A nanobody against an Arabidopsis vesicle-fusing ATPase

The target is a vesicle-fusing ATPase from Arabidopsis, and the sequence used may represent a single domain. Its site is a largely helical surface that displays L59, L63, L69, L73 and L74 among polar residues, beside a loop containing P80, T82 and L85. All structures and binding effects here are computed, not measured, and may be mistaken.

Target sequence: MAGARSKADVTSPLRYDERLRILEAATEKMRKEGALDSNLNLGVIASRTVNYDRPELELLVRLAQGNALSTQLLRKRGDPTTEGLKLTIGDFTSAMVDVKPASENESSSSSP

Starting nanobody: EVQLVESGGGLVQAGGSLRLSCVASGIFLPENSFAWYRQPPGNERDWVATITPRKTYYADSVKGRFTVSRDNAKNTLYLQMNSLEPEDTATYYCWDFFSGIWGQGTLVTVSS

Modelled complex:
Amino acid sequence: MAGARSKADVTSPLRYDERLRILEAATEKMRKEGALDSNLNLGVIASRTVNYDRPELELLVRLAQGNALSTQLLRKRGDPTTEGLKLTIGDFTSAMVDVKPASENESSSSSP
Amino acid sequence: EVQLVESGGGLVQAGGSLRLSCVASGIFLPENSFAWYRQPPGNERDWVATITPRKTYYADSVKGRFTVSRDNAKNTLYLQMNSLEPEDTATYYCWDFFSGIWGQGTLVTVSS
């Protein structure tokens, strides 16, 4: 998908499949460790993140992972272990409160 | 990439204090979670403290004596250790939860 994004301007949002791919890549380590909740559907997250760019999606995943860690820390008395850690859709929903797409407030200064 | 470098260890008398530092090279992300662990001679690595963007946690054996903090401007994590006991003798490590990277460790020896 290199090139000019012919059907979308240079500031156009990523497509659904591009957002899904970024989310899948960002969660790959946890998926390999069995730490994704069985009910977590990244397609649902992709559908809810219209106008997010790649850095915003990667930040979203890191905050969601932090939410999952916080839940586990309560059970483990603050010991940050990956045993039993599950990333859930609720972790993402909470992270979306903290991460908003920059494009909602962004103005381009690179073109006259 | 993240590199973690601990410093501030040394020999101290029981009842004394030390401040350990962990400098993160590369990207220091305020949304990250970090932990301090320690490995007593001949024993397994034990969890000491955790810092998340919102909260700090401590193992029962160090509560009230140790304080973890961060200075984002210096990309540095701290462990303030007060009222040290000989049982606190260990190599202390900082650990980045998301990358899984450990520092090299700094030795703390508490003499009676």

Numbering runs sequentially along each chain, without an antibody scheme. Initially, the binder's E31 in CDR1 rests on target L59, and its framework W47 lies against the loop. From CDR2, T50 and Y57 meet target L73, while R54 forms a salt bridge with target D98. From CDR3, W95 meets target P80, F97 meets L69 and L85, and F98 meets Q65. Each round alters the working design, the best so far, and is judged against it.

Carrying Y57W/F97Y/F98S, the binder is predicted to bind worse than the starting design. No reliable pose emerges, so the new contacts are unknown. The changes enlarge the ring on target L73, add a hydroxyl near L69 and L85, and remove the ring on Q65; any could be responsible.

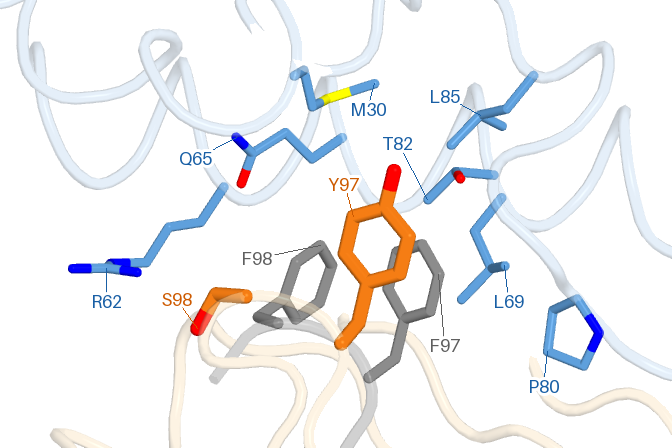
F97Y/F98S near target Q65, L69 and L85, with old side chains gray, new ones orange and target residues blue. Only one of the repeated predictions is pictured each time, with dashes for its possible hydrogen bonds; the discussion ignores those that don't recur across predictions.

What A35L/F97D does to predicted binding is weaken it. In CDR1, the binder's A35 only grazes target P80, and leucine needs more room. Aspartate brings a charge to where F97 covers two target leucines, a plausible penalty, although the pose is too uncertain to confirm it.

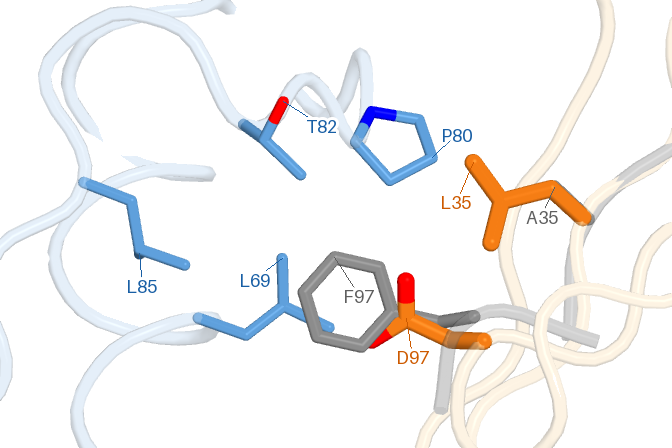
A35L/F97D laid onto the earlier pose, near target L69, P80 and L85.

With F97E/S99K in place, the binder is expected to underperform the working design, again without a dependable pose. Glutamate is a poor chemical partner for target L69 and L85, and the new CDR3 lysine could repel target K29, which S99 brushes.

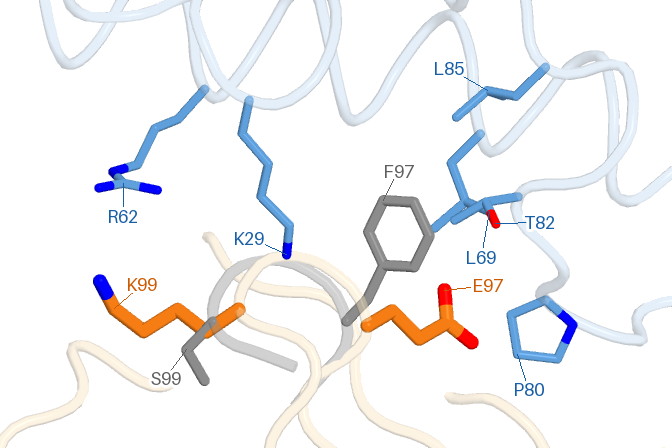
F97E/S99K laid onto the earlier pose, near target K29, L69 and L85.

For the K55P/F97M/S99N variant, we would expect weaker binding than the working design's. The binder's K55 has no stable contact to lose, but proline constrains the CDR2 backbone. Methionine keeps position 97 nonpolar without a ring, and asparagine keeps 99 polar. The uncertain pose leaves the cause open.

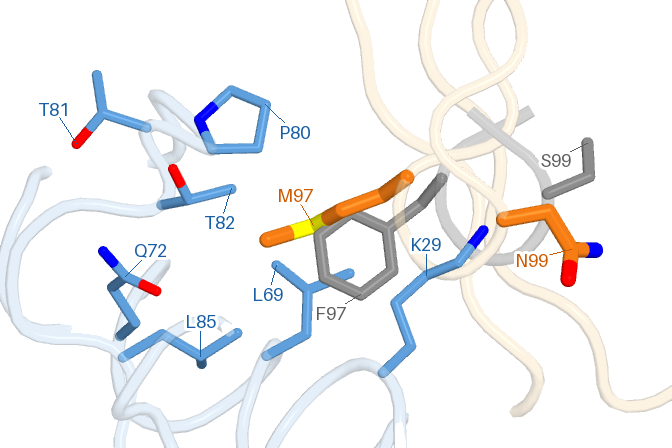
F97M/S99N near target K29, L69 and L85.

In this binder, L29D/F97Y reduces predicted binding. Aspartate in CDR1 might pair with target R62, which L29 skims, but no trustworthy pose supports this. Tyrosine keeps the ring at 97 while adding a hydroxyl that may be awkward to bury.

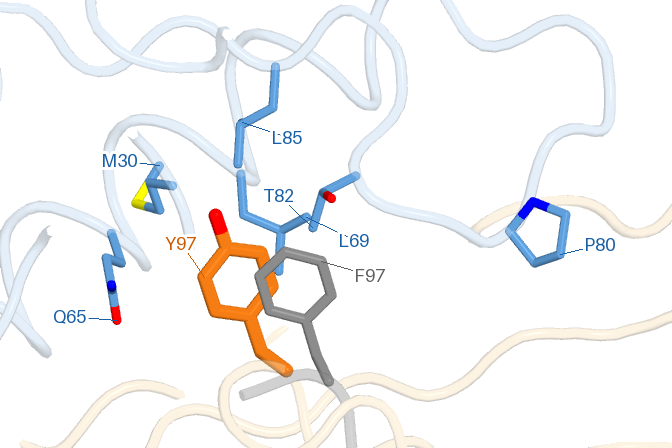
F97Y near target L69, P80 and L85.

The next round models S33G/F97L, which appears to impair binding and also yields no settled pose. Glycine may loosen CDR1 where S33 lightly touches target L69, and leucine offers less surface than phenylalanine. All these setbacks involve replacing F97, which suggests that its ring matters, though it never changes alone. The starting design stays in place.

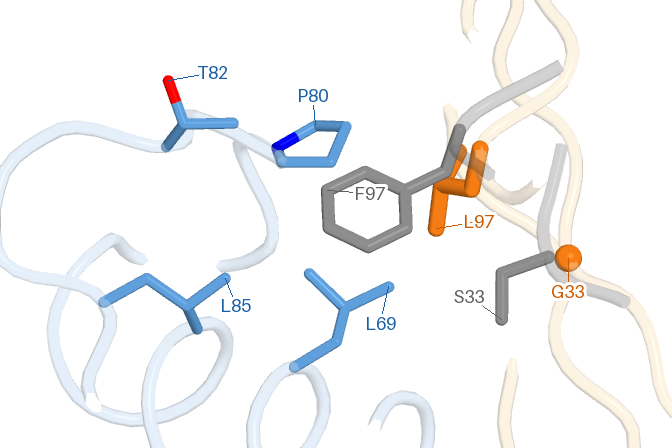
S33G/F97L laid onto the earlier pose, near target L69 and L85.

Carrying Y57F/S99D, the binder is predicted to bind far better than the working design, and replaces it. The binder's Y57 lies on target L73, whereas F57 reaches both L73 and L74; a ring without a hydroxyl may suit this leucine pair. D99, like the serine before it, only brushes target K29, though its charge is now complementary. The credit cannot be divided.

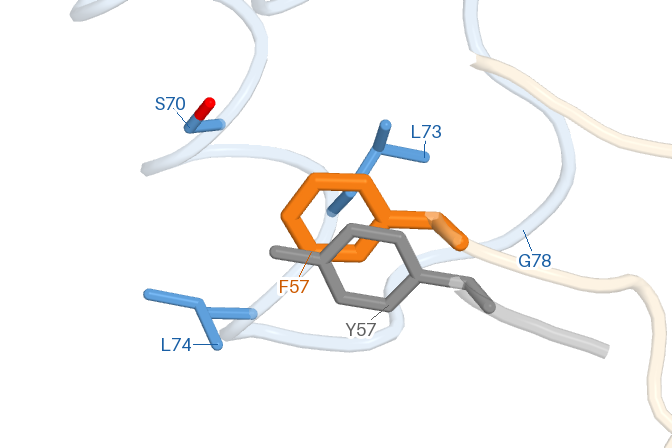
Y57F beside target S70, L73 and L74.

What R54Y/F98V does in the model is weaken binding. The binder's position 54 trades its salt bridge with target D98 for packing on L74. Valine, smaller than the ring that lay on target Q65, makes only glancing contacts. The pose shifts, so that CDR1 gains contacts with target L63, G66 and N67, while F57 loses L73 and F97 loses L69. The exchange seems unfavorable, and the changes are dropped.

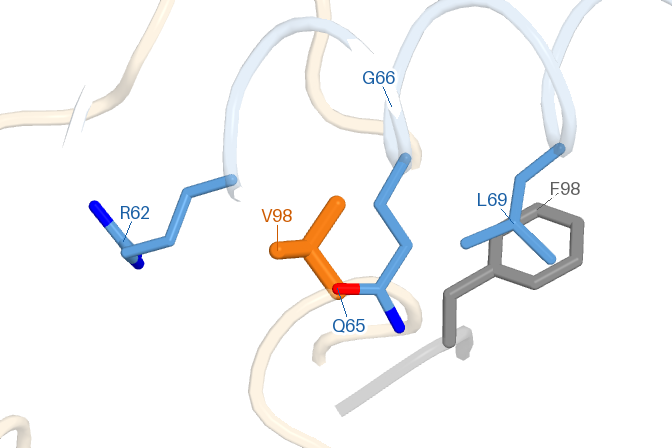
F98V near target R62, Q65, G66 and L69, with the old binder laid onto the new pose.

With R54M/K55L/D96L in place, the binder is predicted to outperform the working design, and all three changes are kept. M54 gives up the salt bridge with target D98 and settles on L63 and N67. L55 rests on target L74, which lysine only grazed, and the binder's N32 gains contact with R62. Added nonpolar packing may outweigh the lost ion pair. Neither residue at CDR3 position 96 holds a steady target contact, so its part is unexplained.

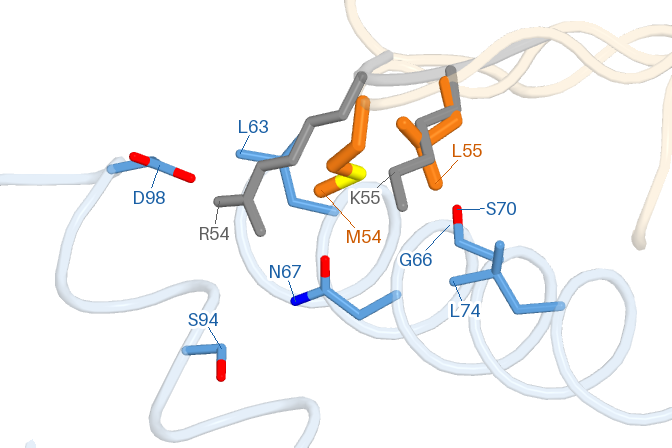
R54M/K55L near target L63, N67, L74 and D98.

For the E31Y/T50E/L55H variant, we would expect weaker binding than the working design's. Yet each new side chain keeps its predecessor's partner and adds another: Y31 reaches target V99, E50 reaches P80, and H55 hydrogen-bonds to S70. The binder's F28 also meets target L59. The contacts do not explain the loss, though a charge against target L73 and P80 may be costly.

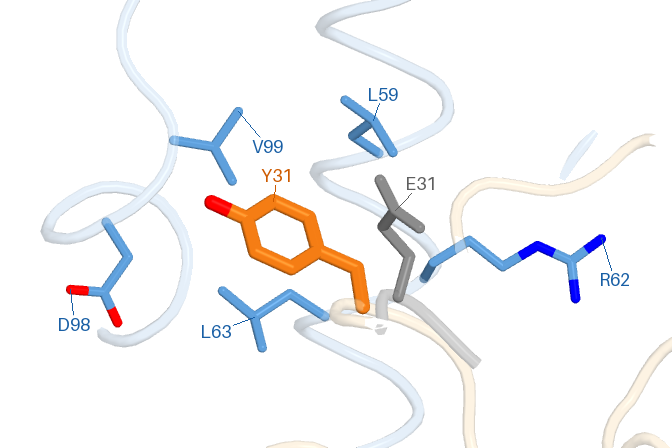
E31Y near target L59, R62 and V99.

In this binder, T52V/M54T/F98E greatly reduces predicted binding. In CDR2, valine keeps target L69 but lacks the hydroxyl that bonds to S70, the shorter T54 leaves L63 and N67, and P53 loses L63 too. The binder's F98 by now contacts target M30, Q65, L69, T82 and L85, with a backbone hydrogen bond to K29. Glutamate meets only R62 and Q65. New F97 contacts with target Q65 and L85 apparently cannot compensate.

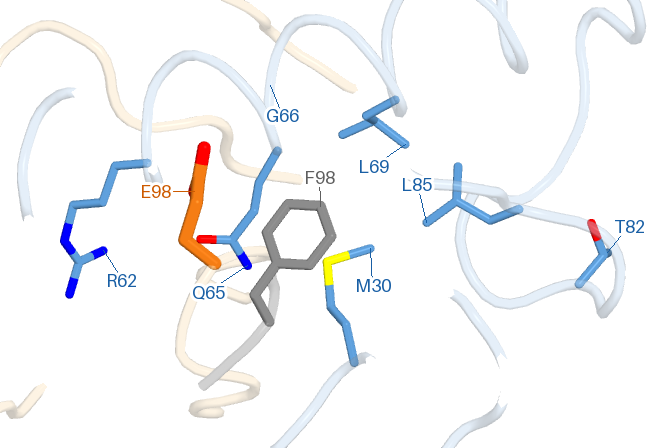
F98E near target M30, R62, Q65, L69 and L85.

Modeled next is F97A/F98Y/D99N, which appears to impair binding severely. Alanine gives up F97's packing on target L69 and T82. Y98 lies on target A26 and R62 instead, perhaps because its hydroxyl fits poorly in the largely nonpolar site that F98 occupies. Neutral N99 exchanges the salt bridge that D99 now makes with target R62 for a backbone hydrogen bond to K29. Contacts also rearrange in CDR1 and CDR2.

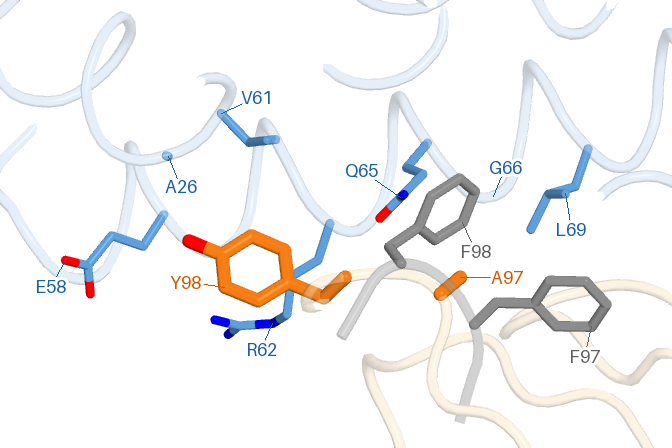
F97A/F98Y near target A26, R62, Q65 and L69.

Carrying S33H/T50L/G100I, the binder is predicted to bind far worse than the working design. H33 replaces light contacts with packing on target Q65 and L69 and a hydrogen bond to the R62 backbone. L50 moves from target L73 to L69 and P80, while I100 in CDR3 remains peripheral. Despite gains along the target loop, the binder's T52 loses L69 and S70, and L55 loses L74. The extra bulk may unseat CDR2.

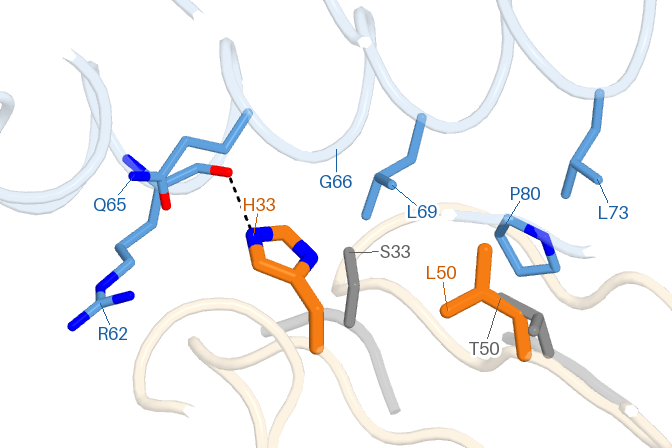
S33H/T50L near target R62, Q65, L69, L73 and P80.

What L29V/L55R does to predicted binding is strengthen it, and this variant becomes the working design. Neither residue at binder position 29 has a lasting target contact, and R55 lies on target L74 as leucine does. Arginine's hydrocarbon stem can pack while its charge stays in water, but the contacts do not account for the gain.

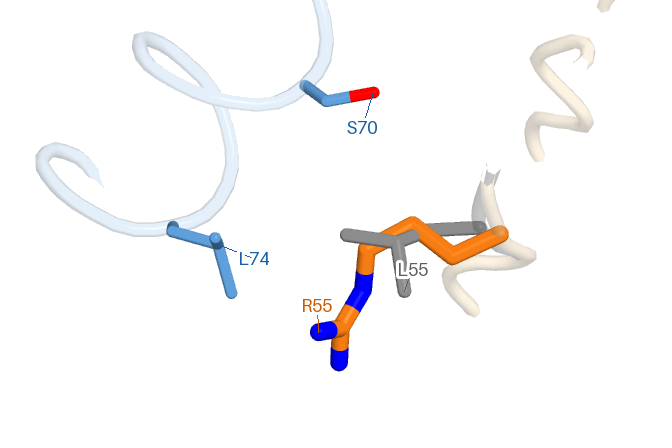
L55R beside target S70 and L74.

With E31D/P53R in place, the binder is expected to underperform the working design. The shorter D31 still meets target L59, and R53 keeps L63 while adding a salt bridge to target D98. However, the binder's M54 loses G66 and N67, and F57 picks up G78. Proline may hold CDR2 in a shape that seats the methionine.

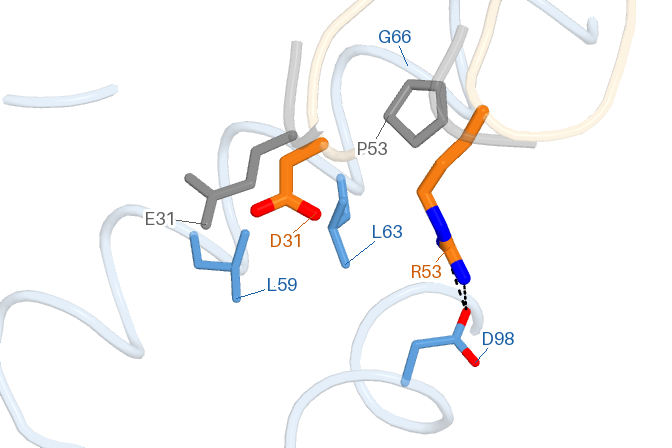
E31D/P53R near target L59, L63, G66 and D98.

For the N32D/P53R variant, we would expect much weaker binding than the working design's. D32 turns a hydrogen bond with target R62 into a salt bridge, and R53 pairs with target D98 but leaves L63. Although the binder's V29 gains R62, E31 loses L59, and M54 again loses G66 and N67. The new ion pairs seem not to repay the lost packing.

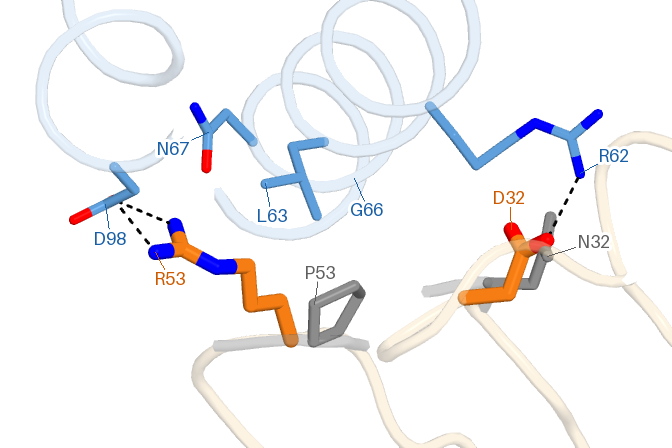
N32D/P53R near target R62, L63, N67 and D98.

In this binder, E31R/P53A sharply reduces predicted binding. R31 keeps target L59 but reverses the charge near R62. Alanine scarcely reaches target L63, where proline packs, and the binder's M54 loses G66. Each replacement of P53 thus accompanies a disturbed M54, though always alongside a CDR1 change.

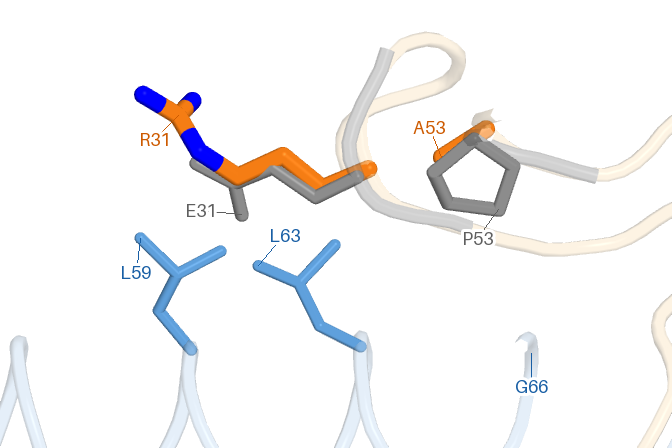
E31R/P53A near target L59, L63 and G66.

The best design overall is the one that gains L29V/L55R. Relative to the start it carries L29V/R54M/K55R/Y57F/D96L/S99D, and it is predicted to bind far better, with a confidently modeled interface.

Final nanobody: EVQLVESGGGLVQAGGSLRLSCVASGIFVPENSFAWYRQPPGNERDWVATITPMRTFYADSVKGRFTVSRDNAKNTLYLQMNSLEPEDTATYYCWLFFDGIWGQGTLVTVSS

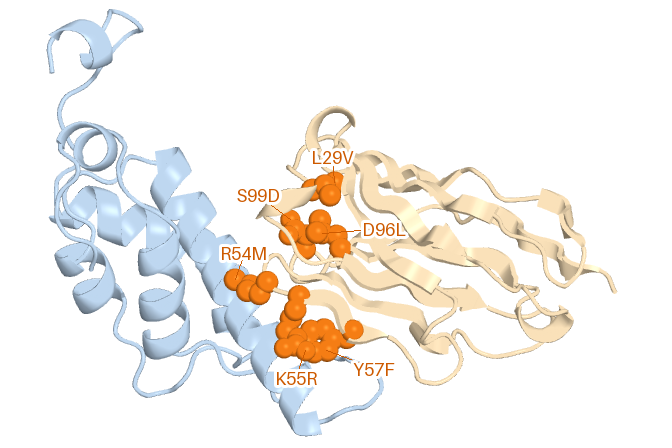
The final complex, with the target pale blue, the binder pale orange and side chains that differ from the start as orange spheres.

The predictions favor a binder that covers the target's leucines with both CDR2 and CDR3, though no change is tested alone. In CDR3, they favor phenylalanine at 97 against target L69, P80 and T82, phenylalanine at 98 against M30, Q65, L69 and L85, and an acid at 99 to pair with R62. In CDR2, they favor a compact T50 on target L73, T52 with its hydroxyl on S70, proline at 53 and a flexible methionine at 54 over L63, a long side chain at 55 on L74, and phenylalanine at 57 across L73 and L74. Binder E31, N32 and W47 complete the interface at target L59, R62 and P80, while framework K63 remains near the like charge of target R77.

The predictions disfavor replacing either CDR3 phenylalanine, crowding binder positions 33 and 50, giving up P53, and adding salt bridges at the expense of packing.